# Reading a minibinder's interface with RuvC

A tryptophan on a β-strand is our landmark on RuvC, the bacterial endonuclease that resolves Holliday junctions. Beside it lies the edge of a sheet, flanked by a helix and a loop, and this was the site modelled for a 71-residue minibinder. Everything I say about binding was inferred from predicted structures, and nothing was measured.

Here is the target: MTIMGIDPGFARVGWAIIYELKSKLTPIAYGCIETDKTLPTDQRLLVVFTRLTALITTYSPDCVAIEALFFATNAKTAMAVGEARGVILLAAAKKKLPVVSYTPLTVKRTITGDGKADKGQVELMVKRTLYLKHIPKPDDAADALAIAMTHAYSYKLQRMTA

And here is the starting binder: MVKETYYPVPPPGKEDLAPVKVQLIGEKDESGEAEVTVKIEKLDDTDGIPYVNEKHLAPLIGFVAEKVREQ

Backbone model:
Amino acid sequence: MTIMGIDPGFARVGWAIIYELKSKLTPIAYGCIETDKTLPTDQRLLVVFTRLTALITTYSPDCVAIEALFFATNAKTAMAVGEARGVILLAAAKKKLPVVSYTPLTVKRTITGDGKADKGQVELMVKRTLYLKHIPKPDDAADALAIAMTHAYSYKLQRMTA
Amino acid sequence: MVKETYYPVPPPGKEDLAPVKVQLIGEKDESGEAEVTVKIEKLDDTDGIPYVNEKHLAPLIGFVAEKVREQ
Repeated sequence: MTIMGIDPGFARVGWAIIYELKSKLTPIAYGCIETDKTLPTDQRLLVVFTRLTALITTYSPDCVAIEALFFATNAKTAMAVGEARGVILLAAAKKKLPVVSYTPLTVKRTITGDGKADKGQVELMVKRTLYLKHIPKPDDAADALAIAMTHAYSYKLQRMTA
Repeated sequence: MVKETYYPVPPPGKEDLAPVKVQLIGEKDESGEAEVTVKIEKLDDTDGIPYVNEKHLAPLIGFVAEKVREQ
């Protein structure tokens, strides 16, 4: 099963591709979509949609795992990320991909065993678990890897307990 | 200008491969045709071979070229 992990954002969208077979996780690629802040909102969202569509076509994931946003710092930031999430959901739907959402708490707990883990602890565990030679950068890509890993583990646990 | 950045991950157990940052930069040349520049930067200072998977790179180059033509 090939999982695309998404760390949603407006200016920066982290993405990662992980292949899971028999509980073994193989990282394939990761990166970050960055939009030009001098562009109007609709053009920035178009960048997100078109680049995500290209990544889906290139890597052919079976599903998309995305981080849920429940704790916005202000209404303007929450709206912008919500718009980006809508575009991400649309890109997945056009490619007929199932989408699963995970809270930040669930991601941290799954990856480190501690729902209050800091970013450095999550990044270190991502590097160790995936046998990466370096802590992945930028932080948005590391978060996307963690989200994809969370789905791989959650899917396995559901199958084992069902 | 169209810019894509990604990080292909070397397969496990391939110790001679180095992880890289790949940047695809698309722009129109003087004749208005799409030109895509591929910049590859090793993430470490080892003598490892930069890892690039052509199965993934080729479609992304094509995508960037297509987006440039639409501009």

In the starting model, the binder's first strand and the following loop ran along the sheet edge, with Y7 and V9 making backbone hydrogen bonds to target Y30 and I28, respectively. Binder Y6 rested on our tryptophan, W15. The binder's helix laid H56, L60, F63 and K67 against the target helix, while binder L17 and P19 reached target K133.

Each candidate was compared with the best design up to that point, which I will call the reference. All mutations were in the binder.

## L43Y and L60F

The first candidate combined L43Y and L60F, and its predicted affinity was lower. In the reference, loop residue L43 had only grazed target Y30 and H134, while helical L60 lay against target T58. The candidate could not be placed reliably, so I cannot tell you what the rings touched or divide the blame between them. Neither was kept.

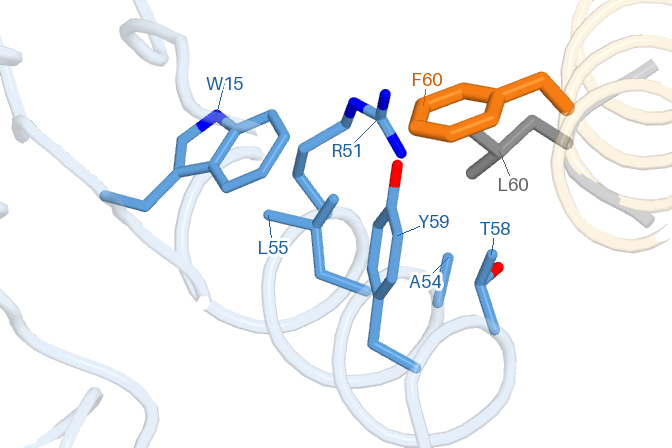
L60F near target W15, A54, T58 and Y59, with the old side chain in gray, the new one in orange and target residues in blue. Each close-up shows one of several predicted models, with close polar atoms joined by dashes; the text counts only contacts that most of the models share.

## Y6E

Y6E, in the first strand, was computed to be strongly unfavorable. The tyrosine had leaned on target W15, and the glutamate version gave no trustworthy pose. A carboxylate is costly to strip of water, so a plausible reading is that charge suited this aromatic neighborhood poorly.

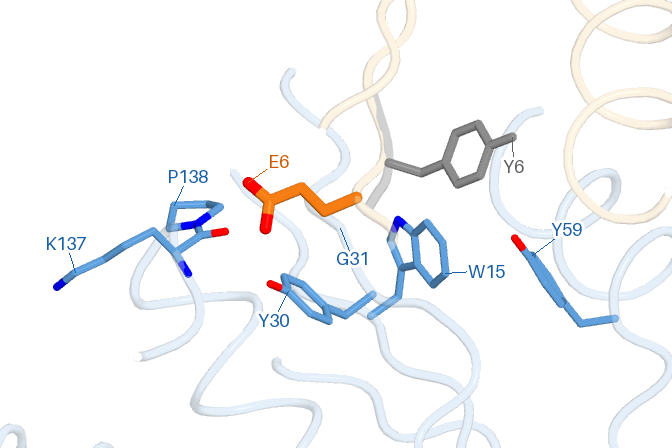
Y6E laid onto the earlier design's pose, near target W15, Y30 and Y59.

## L43H

With L43H alone, predicted affinity was lower. The leucine's contact with target Y30 and H134 had been marginal, and the histidine's placement was uncertain, so the contacts did not explain the loss. Perhaps leucine helped shape the binder's own loop.

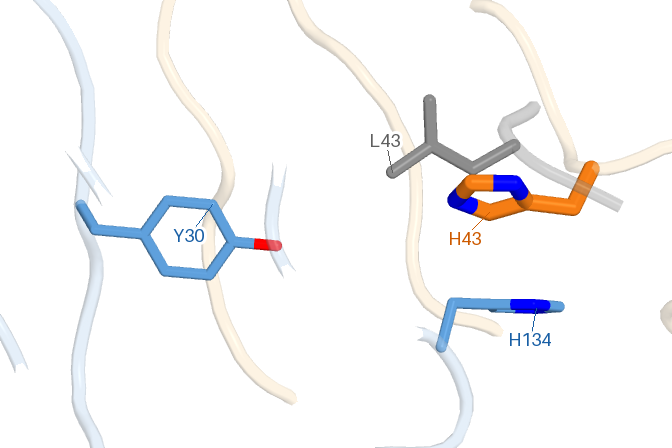
L43H beside target Y30 and H134.

## Y6W

Back on the strand, Y6W gave a much lower predicted affinity. No dependable model showed what replaced tyrosine's contact with target W15. Tryptophan is also aromatic but larger, which suggests that space here was limited.

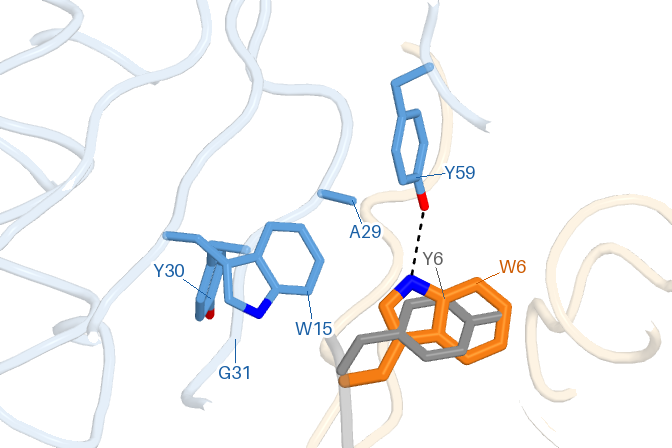
Y6W with target W15, A29, Y30 and Y59.

## Y6F

Y6F left predicted affinity about the same. Phenylalanine sat against target W15 as tyrosine had, so the hydroxyl group appeared dispensable. The starting design remained our reference.

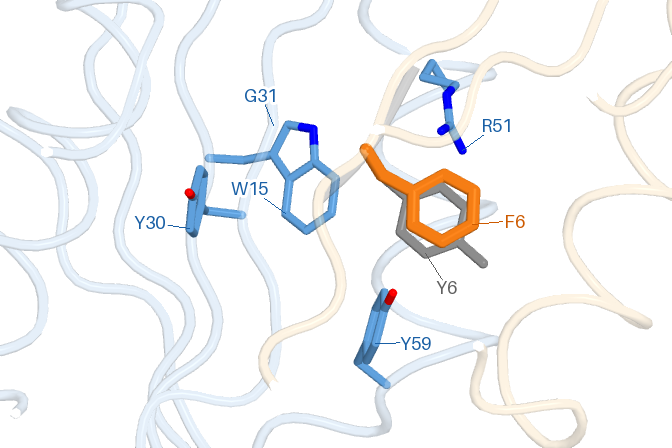
Y6F among target W15, Y30, R51 and Y59.

## E4L

E4L, earlier in the same strand, was computed to be strongly favorable. The glutamate had lain against target R51 and formed a salt bridge with it, whereas leucine hardly reached that arginine.

Why would giving up a salt bridge help? The contacts did not say. Exposed ion pairs often contribute little because water competes for both charges, and leucine may have stabilized the strand, but that is inference. This candidate became the reference.

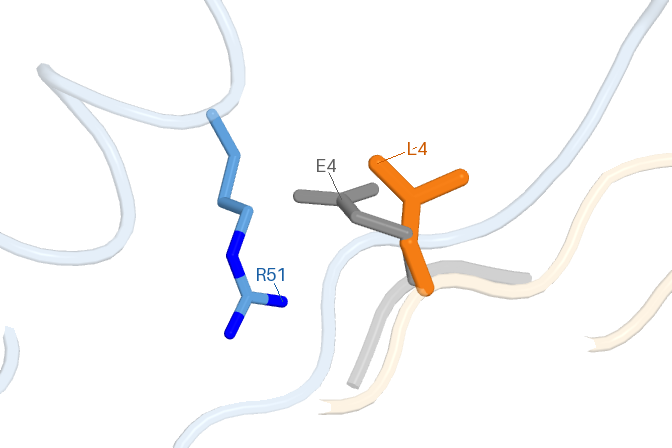
E4L next to target R51.

## Y6A

On that background, Y6A made little difference to predicted affinity. Even alanine touched target W15. Elsewhere, binder Y7 gained contact with target G31, and binder P12 lost contact with target T26. Taken together, the substitutions at position 6 suggested that a ring was optional, while negative charge or extra bulk was poorly tolerated. The reference kept its tyrosine.

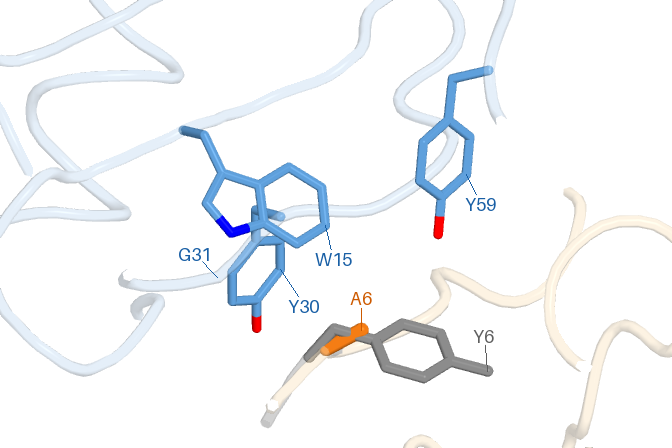
Y6A with target W15, Y30, G31 and Y59.

## V2Y

V2Y, near the beginning of the strand, was computed to be roughly neutral. Valine had only brushed target R51, whereas tyrosine lay against it and made a hydrogen bond. Binder D44 also came into contact with target H134. The interface looked richer without a matching predicted benefit, and valine stayed.

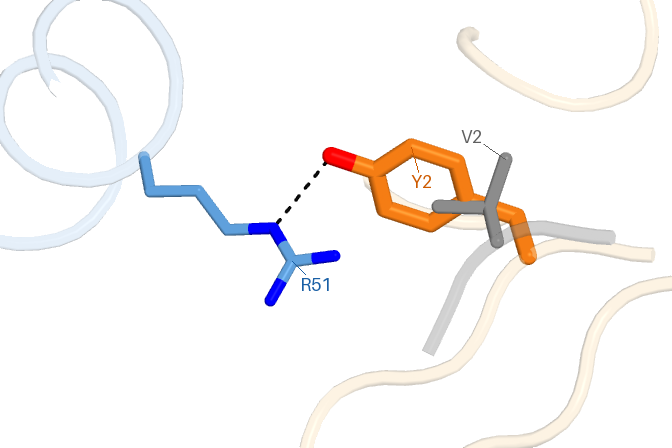
V2Y alongside target R51.

## P8R

Predicted affinity was far lower with P8R. The proline had scarcely touched target I28 and A29, and the arginine candidate had no reliable pose. Notice, though, that P8 sat between binder Y7 and V9, which paired with the target's backbone. Proline restricts backbone rotation, so it may have held those neighbors in position.

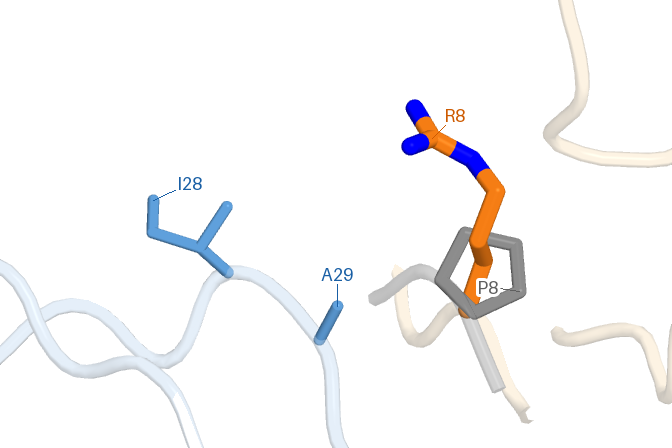
P8R superimposed on the earlier design's pose, beside target I28 and A29.

## V9L

In the loop just past the strand, V9L was computed to be unfavorable. Valine had nestled against target P27, I28 and Y30. Leucine kept those contacts and the backbone hydrogen bond to I28, and it also reached target A29 and L132. The wider reach did not account for the loss, although valine's compact, β-branched shape may simply have fitted better.

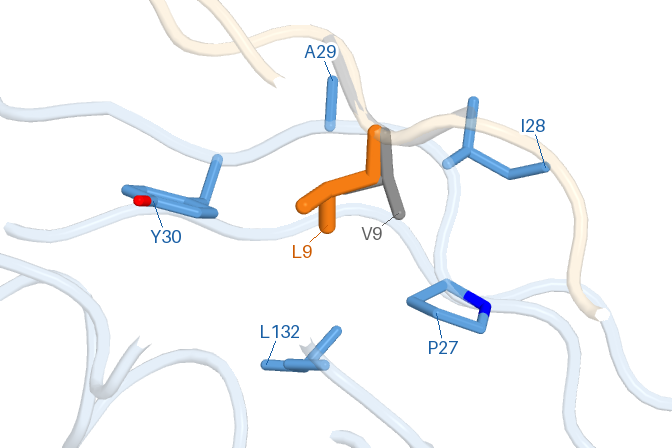
V9L among target P27, I28, A29, Y30 and L132.

## V9F

V9F also lowered predicted affinity. Phenylalanine preserved valine's contacts and backbone bond while extending to target A29, L132 and L145. Around target K133, binder D44 gained a salt bridge and binder P19 lost its contact. Accommodating the ring may have shifted the nearby loops at some cost.

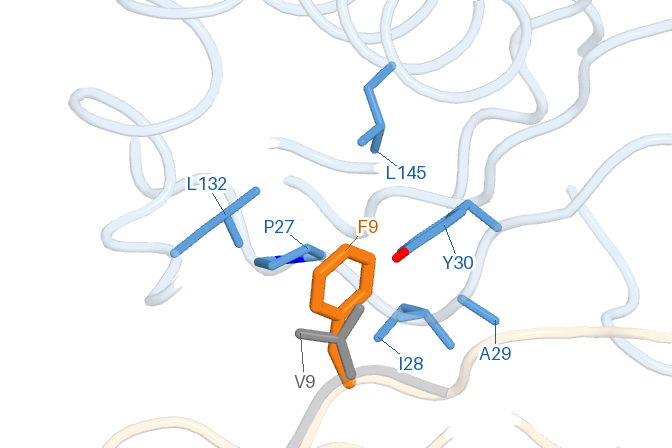
V9F with target P27, I28, Y30, L132 and L145.

## V9A and F63M

Together, V9A and F63M were computed to be highly unfavorable. Valine had covered target P27, I28 and Y30, while F63, on the binder's helix, lay against the target helix around A54. No convincing pose emerged for the pair. Trimming one side chain and replacing a ring with a flexible chain could have loosened both patches, but neither mutation was tested alone.

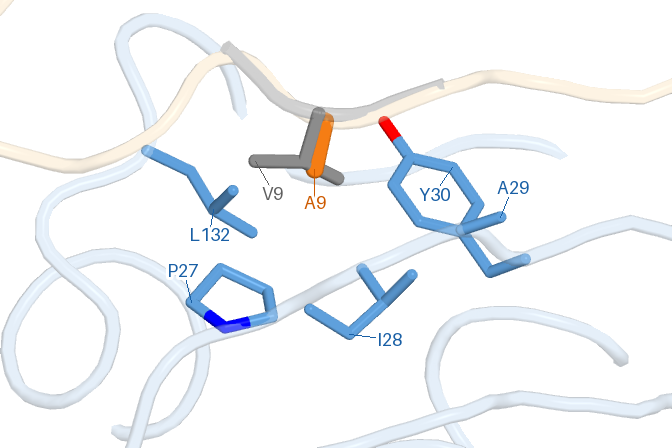
V9A near target P27, I28, Y30 and L132.

## K3D

Reversing a charge on the strand with K3D left predicted affinity essentially unchanged. Lysine had hydrogen-bonded to target R51 through its backbone, and aspartate did likewise, which may be why the side chain mattered little. Binder D44 gained packing and a hydrogen bond with target H134. The reference still carried only E4L.

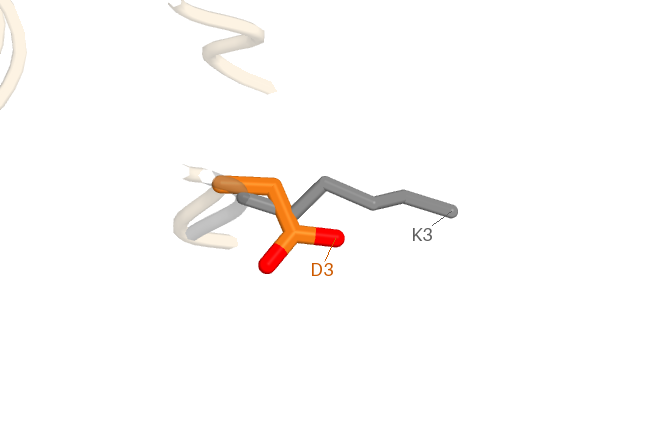
K3D, with no target residue close enough to be drawn.

## L17R and P59K

The candidate pairing L17R with P59K had higher predicted affinity. At loop position 17, arginine kept leucine's backbone hydrogen bond to target K133. In the helix, lysine settled against target T58, which proline had only skimmed. Further contacts appeared between binder V9 and target L132 and between binder L43 and target H134, and the backbone of binder E15 bonded to target K133.

Proline lacks the amide hydrogen used in helical hydrogen bonding, so replacing it may have helped the helix. Still, the mutations arrived together, and neither could claim the credit alone. Both entered the reference.

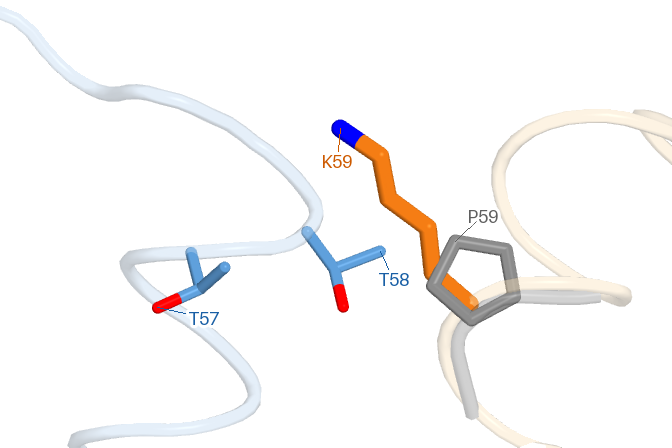
P59K beside target T57 and T58.

## P8F

P8F was computed to be very unfavorable. Proline's slight contact with target I28 and A29 gave way to a complex that could not be modelled with confidence. A charged replacement and an aromatic one had now fared similarly, pointing toward a need for proline's geometry or its small size.

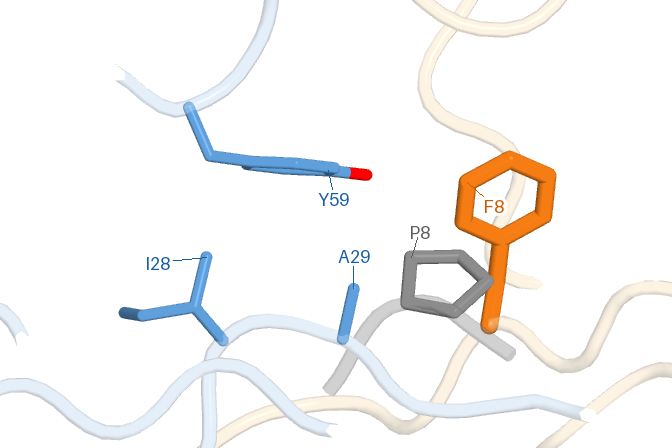
P8F with target I28, A29 and Y59.

## K67E

Farther along the helix, K67E raised predicted affinity. In the current reference, lysine made only glancing contact with target T50. Glutamate lay against both T50 and R51 and formed a salt bridge with the arginine. Binder F63 exchanged target T50 for T57, and binder Y7 picked up target K137.

Putting a negative charge in place of a positive one near R51 plausibly improved the electrostatic match. Recall that losing a bridge to the same arginine had been favorable at position 4, so the acid's location seemed to matter. K67E was carried forward.

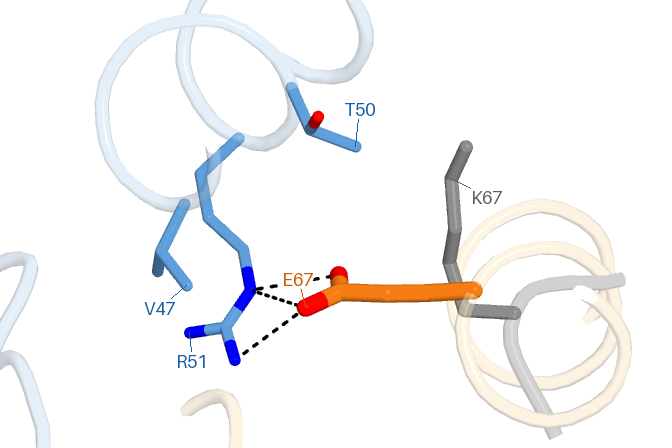
K67E near target V47, T50 and R51.

## V9W

With V9W, predicted affinity was lower. Tryptophan touched the same target residues as valine, P27, I28, Y30 and L132, and kept the backbone bond to I28. However, binder E15 and R17 lost their backbone hydrogen bonds to target K133, which gained a salt bridge with binder D44. Binder Y7 traded target K137 for P138. As with leucine and phenylalanine, extra bulk seemed to fit less well, and valine was retained.

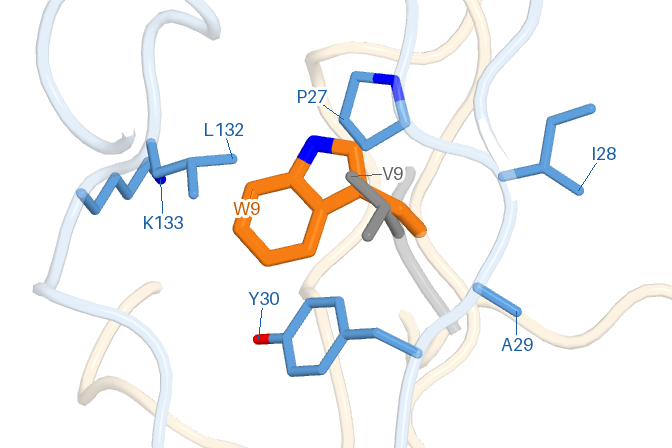
V9W among target P27, I28, Y30, L132 and K133.

## E4L, L17R, P59K and K67E together

The best design of the series carried these four mutations. Its predicted affinity was far higher than that of the starting binder, and its interface was modelled with confidence.

Here is its sequence: MVKLTYYPVPPPGKEDRAPVKVQLIGEKDESGEAEVTVKIEKLDDTDGIPYVNEKHLAKLIGFVAEEVREQ

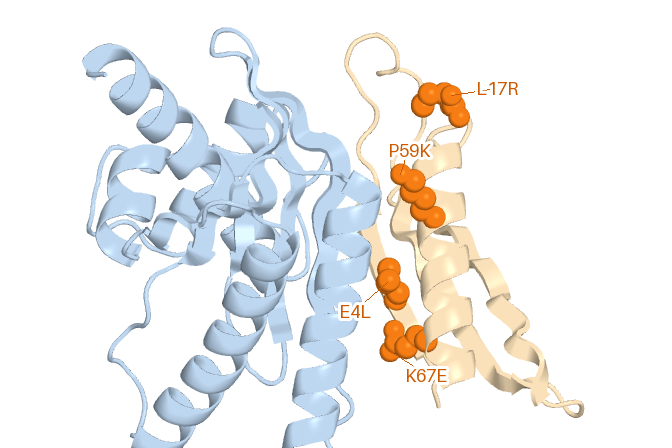
The whole final complex, with the target in pale blue, the binder in pale orange and the side chains that differ from the start as orange spheres.

So what did this target want from a binder? Along the sheet edge, the predictions favored backbone pairing from binder Y7 and V9 to target Y30 and I28, with proline between them. Valine was preferred at position 9 over every larger side chain tried, even those that touched more of the target. Against target W15, binder position 6 accepted tyrosine, phenylalanine or alanine.

Along the target helix, the favored design placed H56, K59 and L60 around target T58, F63 against target A54 and T57, and an acidic side chain at position 67 within reach of target R51. At binder position 4, leucine was strongly preferred to glutamate. On the loop side, the backbones of binder E15 and R17 held target K133, while binder L43 and D44 met target H134.

The predictions argued against glutamate or tryptophan at binder position 6, arginine or phenylalanine at 8, added bulk at 9 and histidine at 43. They also disfavored L43Y with L60F, and V9A with F63M, as pairs. Overall, they favored a snug, uncrowded strand edge beside a helix whose charge complemented the target's arginine.